Substitutions in a nanobody against a Microbacterium oxidase family protein

The target was a pyridoxamine 5'-phosphate oxidase family protein from Microbacterium. Its modelled site combined an acidic helical stretch near the N terminus with neighbouring strands bearing aromatic and charged side chains.

Target sequence: MIRTLSEQESLDLLPSASVGRLGFVDGGEVQIIPANYTVEDRGVLVVRTSSDGILSRLAHASPRVAFEVDYHDDHRGVGWSVLMNGSLRAVDDDEESPHVDSHRVIPWAGTSRTLRLRFRAQRVTGRQVRRVRDPLAEDD

Starting nanobody: QVQLQESGGGLVQAGGSLRLSCVASGRSISDYNMVWFRQAPGKERKFVAAIVGGETFYAESVKGRFTISRDNAKNTVHLQMNSLKPEDTAVYYCHSVHRYSGDSYWGKGTQVTVSS

Predicted structure:
């Protein structure tokens, strides 16, 4: 059984997780990579990465991308997914968080760098999935 | 399976305060994302505030004036509303979304009227 989630329900689920999947086109090929994120505001995520070449190139172009978050419990046969389409751009300003949790900043000279990307959702679709159970299996 | 009941609404002068409560029954709210929405007459239901675990989120129009909090022991979510304005007049709804299943429930709403 699949139920379509409202935009409101979908957005309200995003703080429940911390890992999603970023979808984008690079060199004519579709790419999907896992990424850590936090919710900065409703429909606005901060996505964190090491400064690898792919995500650095994406940030420069401010491209249209997809971001997907889900949760599935195979034993209970329930889950949800949220797919967002929106824009991605680099966030290079340490000033945004000087008065909050500063241990999120990883200051390091040399090779270890944190690239923060801001994703703004422009379209949000959510689904709930519930597997039909054997009559003897699922309790209230 | 979850029933939500709001209370604490009423008539208040501009600049005043109200505290809304949303009491849940049927299940513990600890596994739910808890959200307040409001709906003015003739308008769409709009997000006000959410609490997820220990994190809180607010609509821009209420930041600094409203505070959402959770008391898991009493199975209750609160919305403290300070510096109320006539534009805050609406029916306020409590909404829950289960973090694992996505099941959601709405309360029946409580009226808040802010007179100028």
């Amino acid at each position: 059984m699949i139920r379509t989630l409202s935009e409101q329900e979908s957005l309200d689920l995003l703080p429940s997780a911390s890992v999603g999947r970023l979808g984008f086109v690079d060199g004519g090929e579709v790419q999907i990579i896992p990424a850590n994120y936090t919710v900065e505001d409703r429909g606005v995520l901060v996505v964190r990465t090491s400064s690898d070449g792919i995500l650095s190139r994406l940030a420069h172009a401010s491209p249209r991308v997809a971001f997907e978050v889900d949760y599935h419990d195979d034993h209970r046969g329930v889950g949800w997914s949220v797919l967002m389409n929106g824009s991605l751009r680099a966030v290079d300003d340490d000033e945004e968080s000087p008065h909050v949790d500063s241990h999120r900043v990883i200051p390091w000279a040399g090779t270890s760098r944190t690239l923060r990307l801001r994703f703004r959702a422009q379209r949000v679709t959510g689904r709930q999935v519930r597997r039909v159970r054997d009559p003897l299996a699922e309790d209230d | 399976q979850v029933q939500l009941q709001e209370s604490g609404g009423g008539l208040v002068q501009a600049g005043g305060s109200l505290r809304l409560s949303c009491v849940a029954s049927g299940r513990s709210i600890s596994d739910y994302n808890m959200v307040w929405f409001r709906q003015a007459p003739g308008k769409e239901r709009k997000f006000v505030a959410a609490i997820v675990g220990g994190e809180t989120f607010y609509a821009e129009s209420v930041k600094g004036r409203f505070t959402i909090s959770r008391d898991n022991a009493k199975n209750t979510v609160h919305l403290q509303m300070n510096s109320l304005k006539p534009e805050d007049t609406a029916v306020y709804y409590c909404h829950s979304v289960h973090r694992y299943s996505g099941d959601s429930y709405w309360g029946k709403g409580t009226q808040v009227t802010v007179s100028s």

Every structure and outcome here was computed rather than measured, with effects judged by how a structure predictor scored the interface. Residues are numbered sequentially along each chain, without an antibody numbering scheme.

At the start, the binder's CDR1 loop met target D12 and S16, while CDR2 lay against target P15 and V39. CDR3 spanned the helix and the strands carrying target Y71, W80, Q128 and R130. Each new design was made from the best design so far, and all substitutions were in the binder.

The first design combined R27->N in CDR1 with Y100->F and G102->Y in CDR3, and computed binding went down sharply. Binder R27 had lacked a consistent partner, Y100 had rested against target Y71, and the G102 backbone had hydrogen bonded to target R3. The variant could not be placed reliably on the target. Replacing a flexible glycine with a bulky ring may have disturbed the loop, but no single substitution could be blamed.

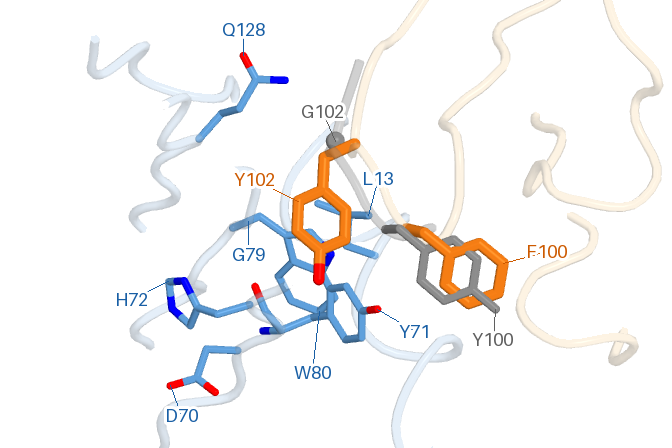
G102->Y and Y100->F overlaid on the earlier pose near target Y71, W80 and Q128, with old side chains gray, new ones orange and target residues blue. Here and below, any dashes link polar atoms that lie close in one sampled model; the text goes by what most predictions agree on, which may be fewer bonds.

F57->Y in CDR2, together with R99->N and S104->Y in CDR3, was inferior by the score. The binder shifted, and its residue 57 moved from target P15 and V39 to T38. Binder residue 99 lost its backbone hydrogen bond to target W80 and only grazed Y71, while residue 104 traded a hydrogen bond to target E9 for faint contact with R3 and E9. The binder's N33 and V35 also lost their hold on target D12, and new contacts with target P15 and S16 apparently did not compensate.

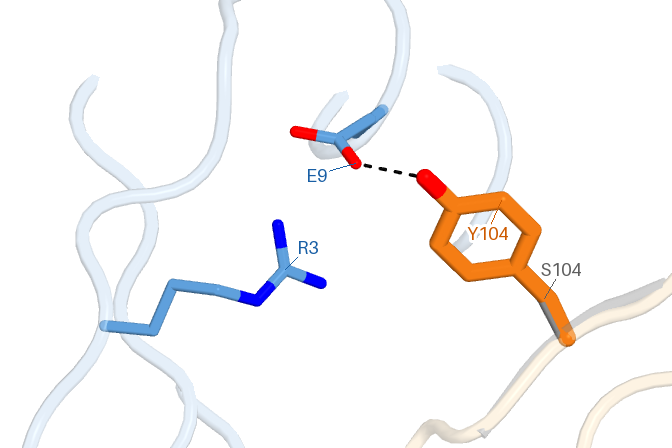
S104->Y beside target R3 and E9, with the old binder overlaid on the new pose.

A design with V52->P in CDR2 and S101->P and D103->E in CDR3 gave a large predicted loss. Binder V52 had touched target P15, S101 had made a backbone hydrogen bond to target Q128, and D103 had both hydrogen bonded to Q128 and formed a salt bridge with target R130. No dependable pose remained. Proline restricts the backbone and lacks an amide hydrogen, so either new proline might have upset its loop.

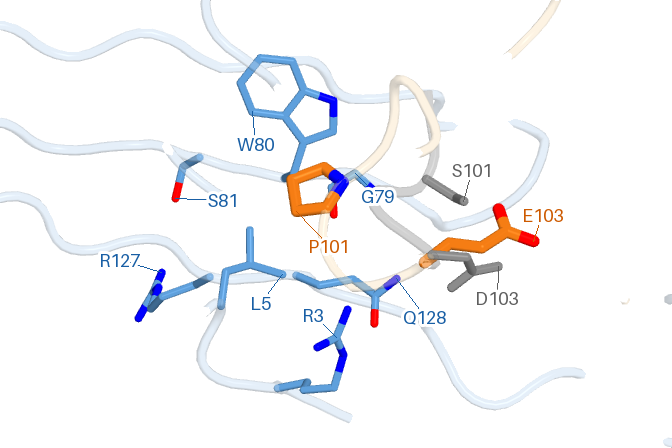
S101->P and D103->E overlaid on the earlier pose near target R3, W80 and Q128.

Combining Y100->F, S101->G and D103->E in CDR3 was predicted to be very damaging. The original residues had engaged target Y71, V78, Q128 and R130, whereas the variant's placement was uncertain. Two changes looked conservative, keeping a ring and a negative charge, but preserving those features was not enough in this combination.

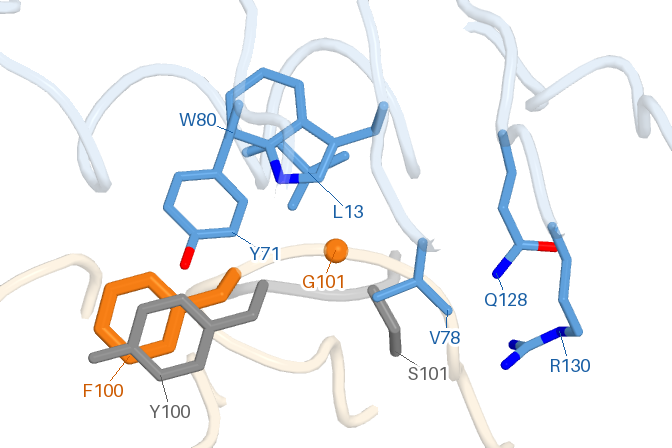
S101->G and Y100->F overlaid on the earlier pose near target Y71, V78 and Q128.

With Y100->E alone, computed binding fell steeply. An aromatic ring that had lain against target Y71 became a flexible acid, and no trustworthy pose emerged. This isolated binder position 100 as sensitive, plausibly because a ring suits an aromatic neighbour better than a charge that prefers water.

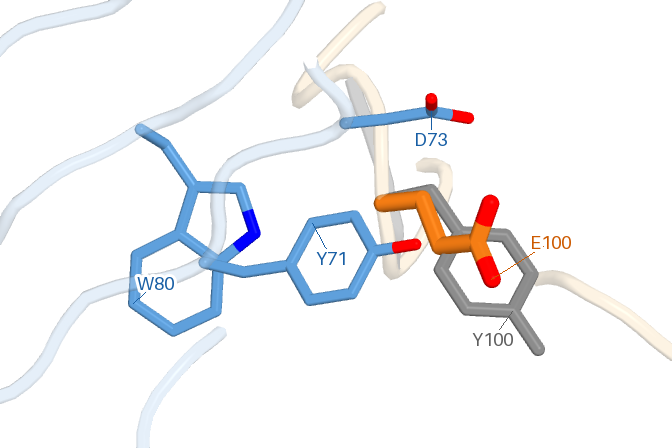
Y100->E overlaid on the earlier pose near target Y71, D73 and W80.

The single substitution D103->T brought a large predicted loss. The binder's aspartate had paired with target Q128 and R130, while the threonine variant had no reliable placement. Threonine can hydrogen bond but cannot form a salt bridge, which suggested that the carboxylate helped anchor CDR3.

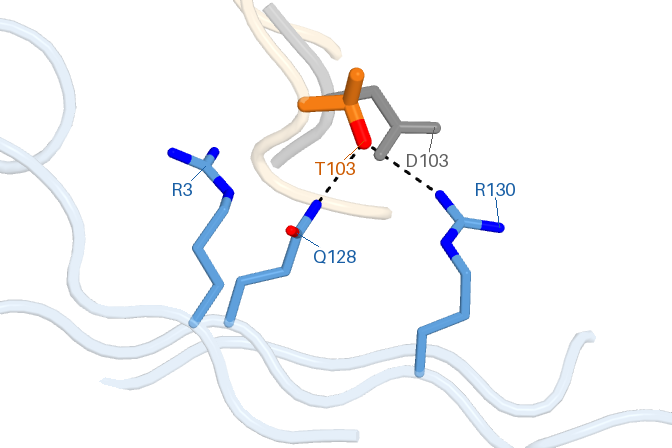
D103->T with target R3, Q128 and R130.

Next came Y58->Q in CDR2 with G102->S and D103->K in CDR3, a design far inferior by the score. Binder Y58 had only brushed target D41, whereas G102 and D103 had made hydrogen bonds. The new pose was too uncertain to read. Lysine would bring a positive charge toward target R130, a plausible penalty, though its effect was not separated from the others.

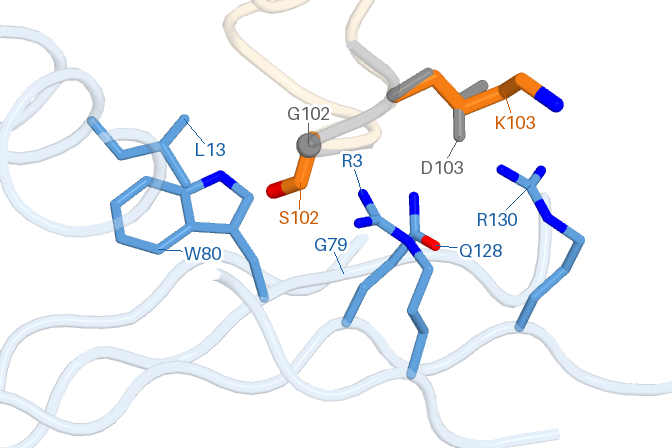
G102->S and D103->K overlaid on the earlier pose near target R3, Q128 and R130.

Computed binding went down when V52->M, Y100->V and G102->S were made together. The former contacts with target P15, Y71 and R3 could not be confirmed because the binder's placement was doubtful. Valine is hydrophobic but short and branched, so it may have been a poor stand-in for the ring beside target Y71.

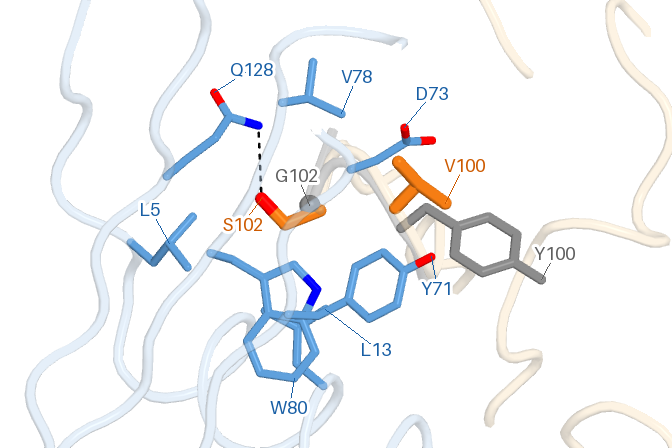
G102->S and Y100->V with target Y71, V78, W80 and Q128.

On its own, Y100->D was predicted to be damaging. The aspartate still lay against target Y71, so retaining a contact did not mean retaining its value. Both acids tried here were inferior to tyrosine, consistent with a preference for a broad, uncharged side chain. The contacts did not explain why aspartate cost less than glutamate. The starting nanobody remained the best design so far.

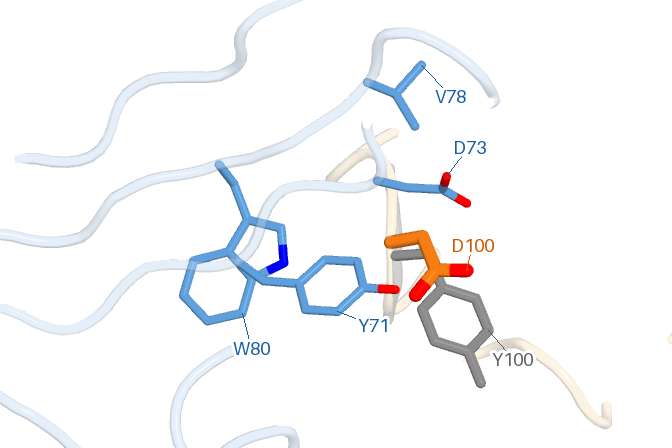
Y100->D with target Y71, D73, V78 and W80.

V35->F in CDR1 produced a predicted gain and was carried forward. Like valine, phenylalanine sat against target D12, but contacts changed elsewhere. Binder H95 gained a hydrogen bond to target Q8, and binder W106 settled against the same residue. Meanwhile, binder G102 and S104 lost their links to target R3 and E9, respectively. The larger side chain may have seated the nanobody more favorably along the helix.

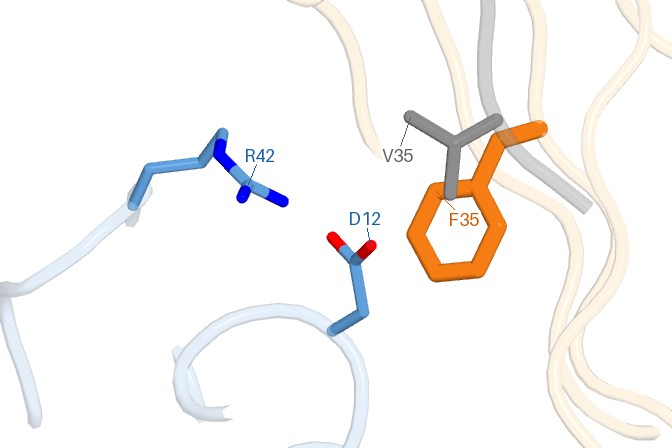
V35->F with target D12 and R42.

Adding F57->Y in CDR2 made computed binding go up, and the best design so far now held F35 and Y57. Either ring lay against target P15 and V39, so the contacts did not reveal what the hydroxyl added. The same substitution had appeared in an inferior triple on the starting nanobody, showing that a combined result can hide a change that is useful in another setting.

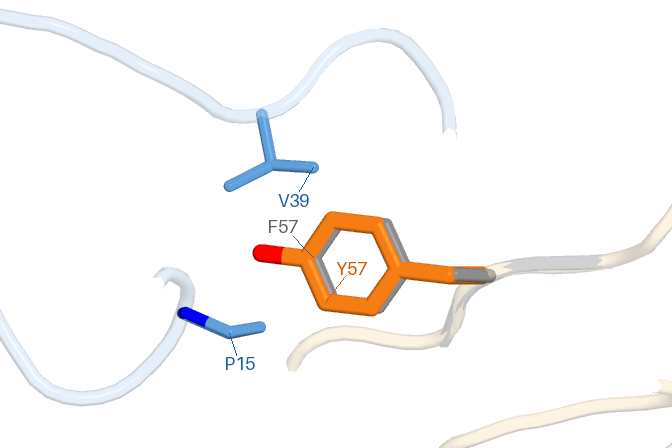
F57->Y with target P15 and V39.

N33->R and F35->H in CDR1, joined by V52->F in CDR2, led to a predicted loss. Binder N33 had hydrogen bonded to target S16 and the backbone of D12. In a shifted pose, R33 bonded to the target's S16 backbone, residue 35 moved from target D12 to P15 and S16, and residue 52 left P15 without finding a stable partner. Binder R45 gained a salt bridge to target D12, but binder F37, F47 and Y57 lost their respective contacts with target Q8, R42 and P15. The added bulk may have displaced a face that already fitted.

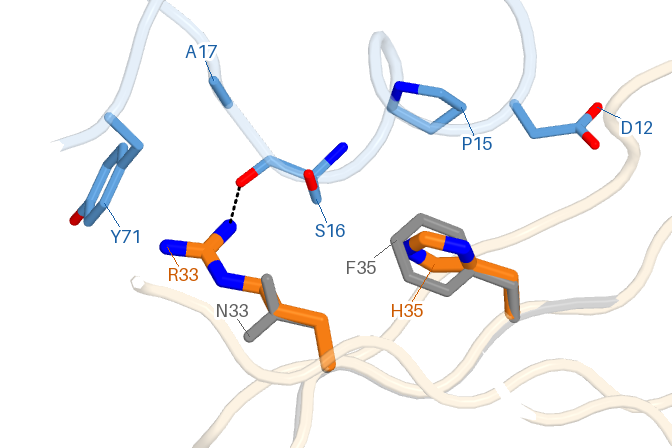
N33->R and F35->H near target D12, P15 and S16, with the old binder overlaid on the new pose.

The design carrying N33->L in CDR1 with H95->Y and R99->G in CDR3 was far inferior by the score. Leucine touched target P15 and S16 but could not supply asparagine's side-chain hydrogen bonds. Binder residue 95 kept a hydrogen bond to target D12 and lost the one to Q8. Glycine preserved the backbone bond to target W80 but gave up the contact with S16, and binder V97 came away from target D12. Weaker polar pairing along the helix was a likely contributor.

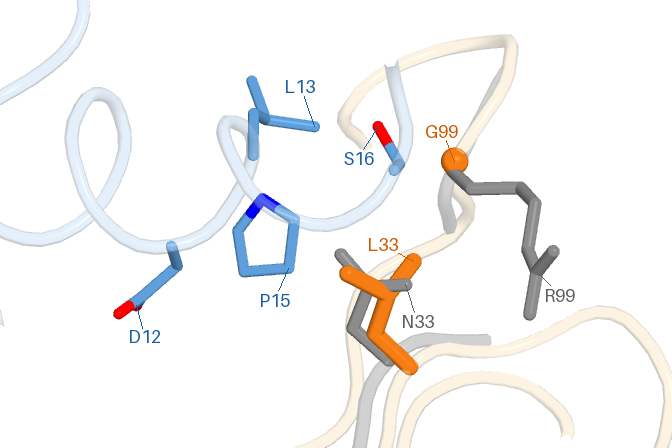
N33->L and R99->G with target D12, L13, P15 and S16.

Making F35->A, R99->G and D103->N together sent computed binding far down. The replaced binder residues had contacted target D12, S16, W80, Q128 and R130, and the variant could not be positioned with confidence. Two large side chains were cut back and the charge facing target R130 was removed, so support probably weakened on both helix and strands.

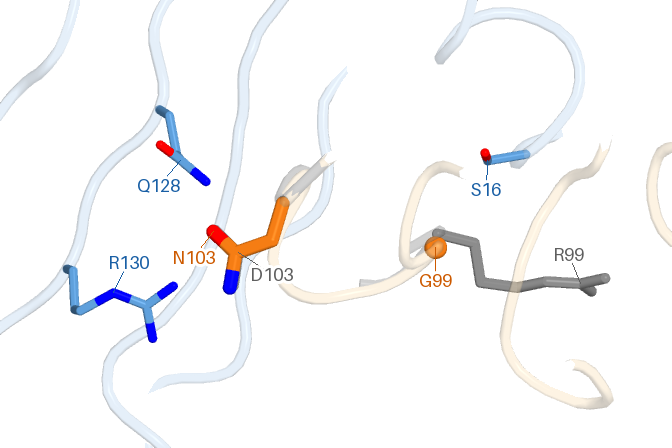
R99->G and D103->N overlaid on the earlier pose near target S16, Q128 and R130.

V52->R and E55->R in CDR2, with R99->P in CDR3, were predicted to be advantageous and were kept. Where valine had simply touched target P15, R52 lay along P15 and S16 and hydrogen bonded to their backbones. Arginine can donate to exposed carbonyls at a helix end, which may explain that fit. Binder residue 55, previously without a regular partner, only skimmed target T38. P99 retained the contact with target S16 and the backbone bond to W80, perhaps while stiffening CDR3. Elsewhere, binder N33 gained contact with target P15, and binder Y57 and K63 reached target D41, the latter through a salt bridge. The gain could be credited only to the three substitutions together.

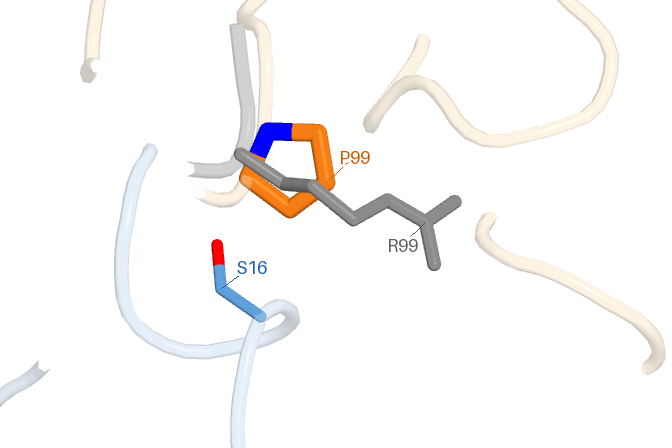
R99->P with target S16.

The best design overall carried V35->F, V52->R, E55->R, F57->Y and R99->P. It was far superior to the start by the score, and its interface was predicted with confidence.

Final nanobody: QVQLQESGGGLVQAGGSLRLSCVASGRSISDYNMFWFRQAPGKERKFVAAIRGGRTYYAESVKGRFTISRDNAKNTVHLQMNSLKPEDTAVYYCHSVHPYSGDSYWGKGTQVTVSS

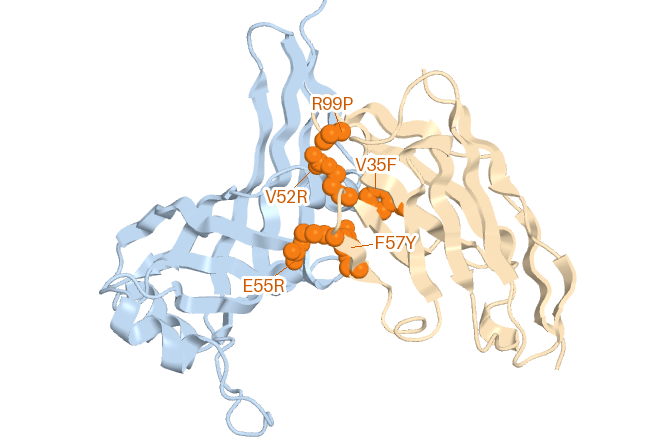
The whole final complex, with the target pale blue, the binder pale orange and side chains that differ from the start shown as orange spheres.

Against this target, the predictions favored a binder that held both the helix and the strands. Along the helix, that meant a small hydrogen bonding side chain like N33 facing target D12 and S16, phenylalanine at binder position 35 against D12, and tyrosine at 57 over target P15 and V39. Those two rings were each supported by a single substitution. Binder H95 hydrogen bonded to target D12, while framework F37 and W106 covered target Q8. Arginines at binder positions 52 and 55 and proline at 99 were favored as a set.

On the strands, the predictions favored keeping the binder's tyrosine at 100 against target Y71, its aspartate at 103 facing target Q128 and R130, and a CDR3 backbone able to bond to target W80 and Q128. They disfavored acids at binder position 100 and threonine at 103, and every design that altered either position showed a predicted loss. Replacing binder N33, S101 or G102 also looked risky, although that evidence came only from combined substitutions.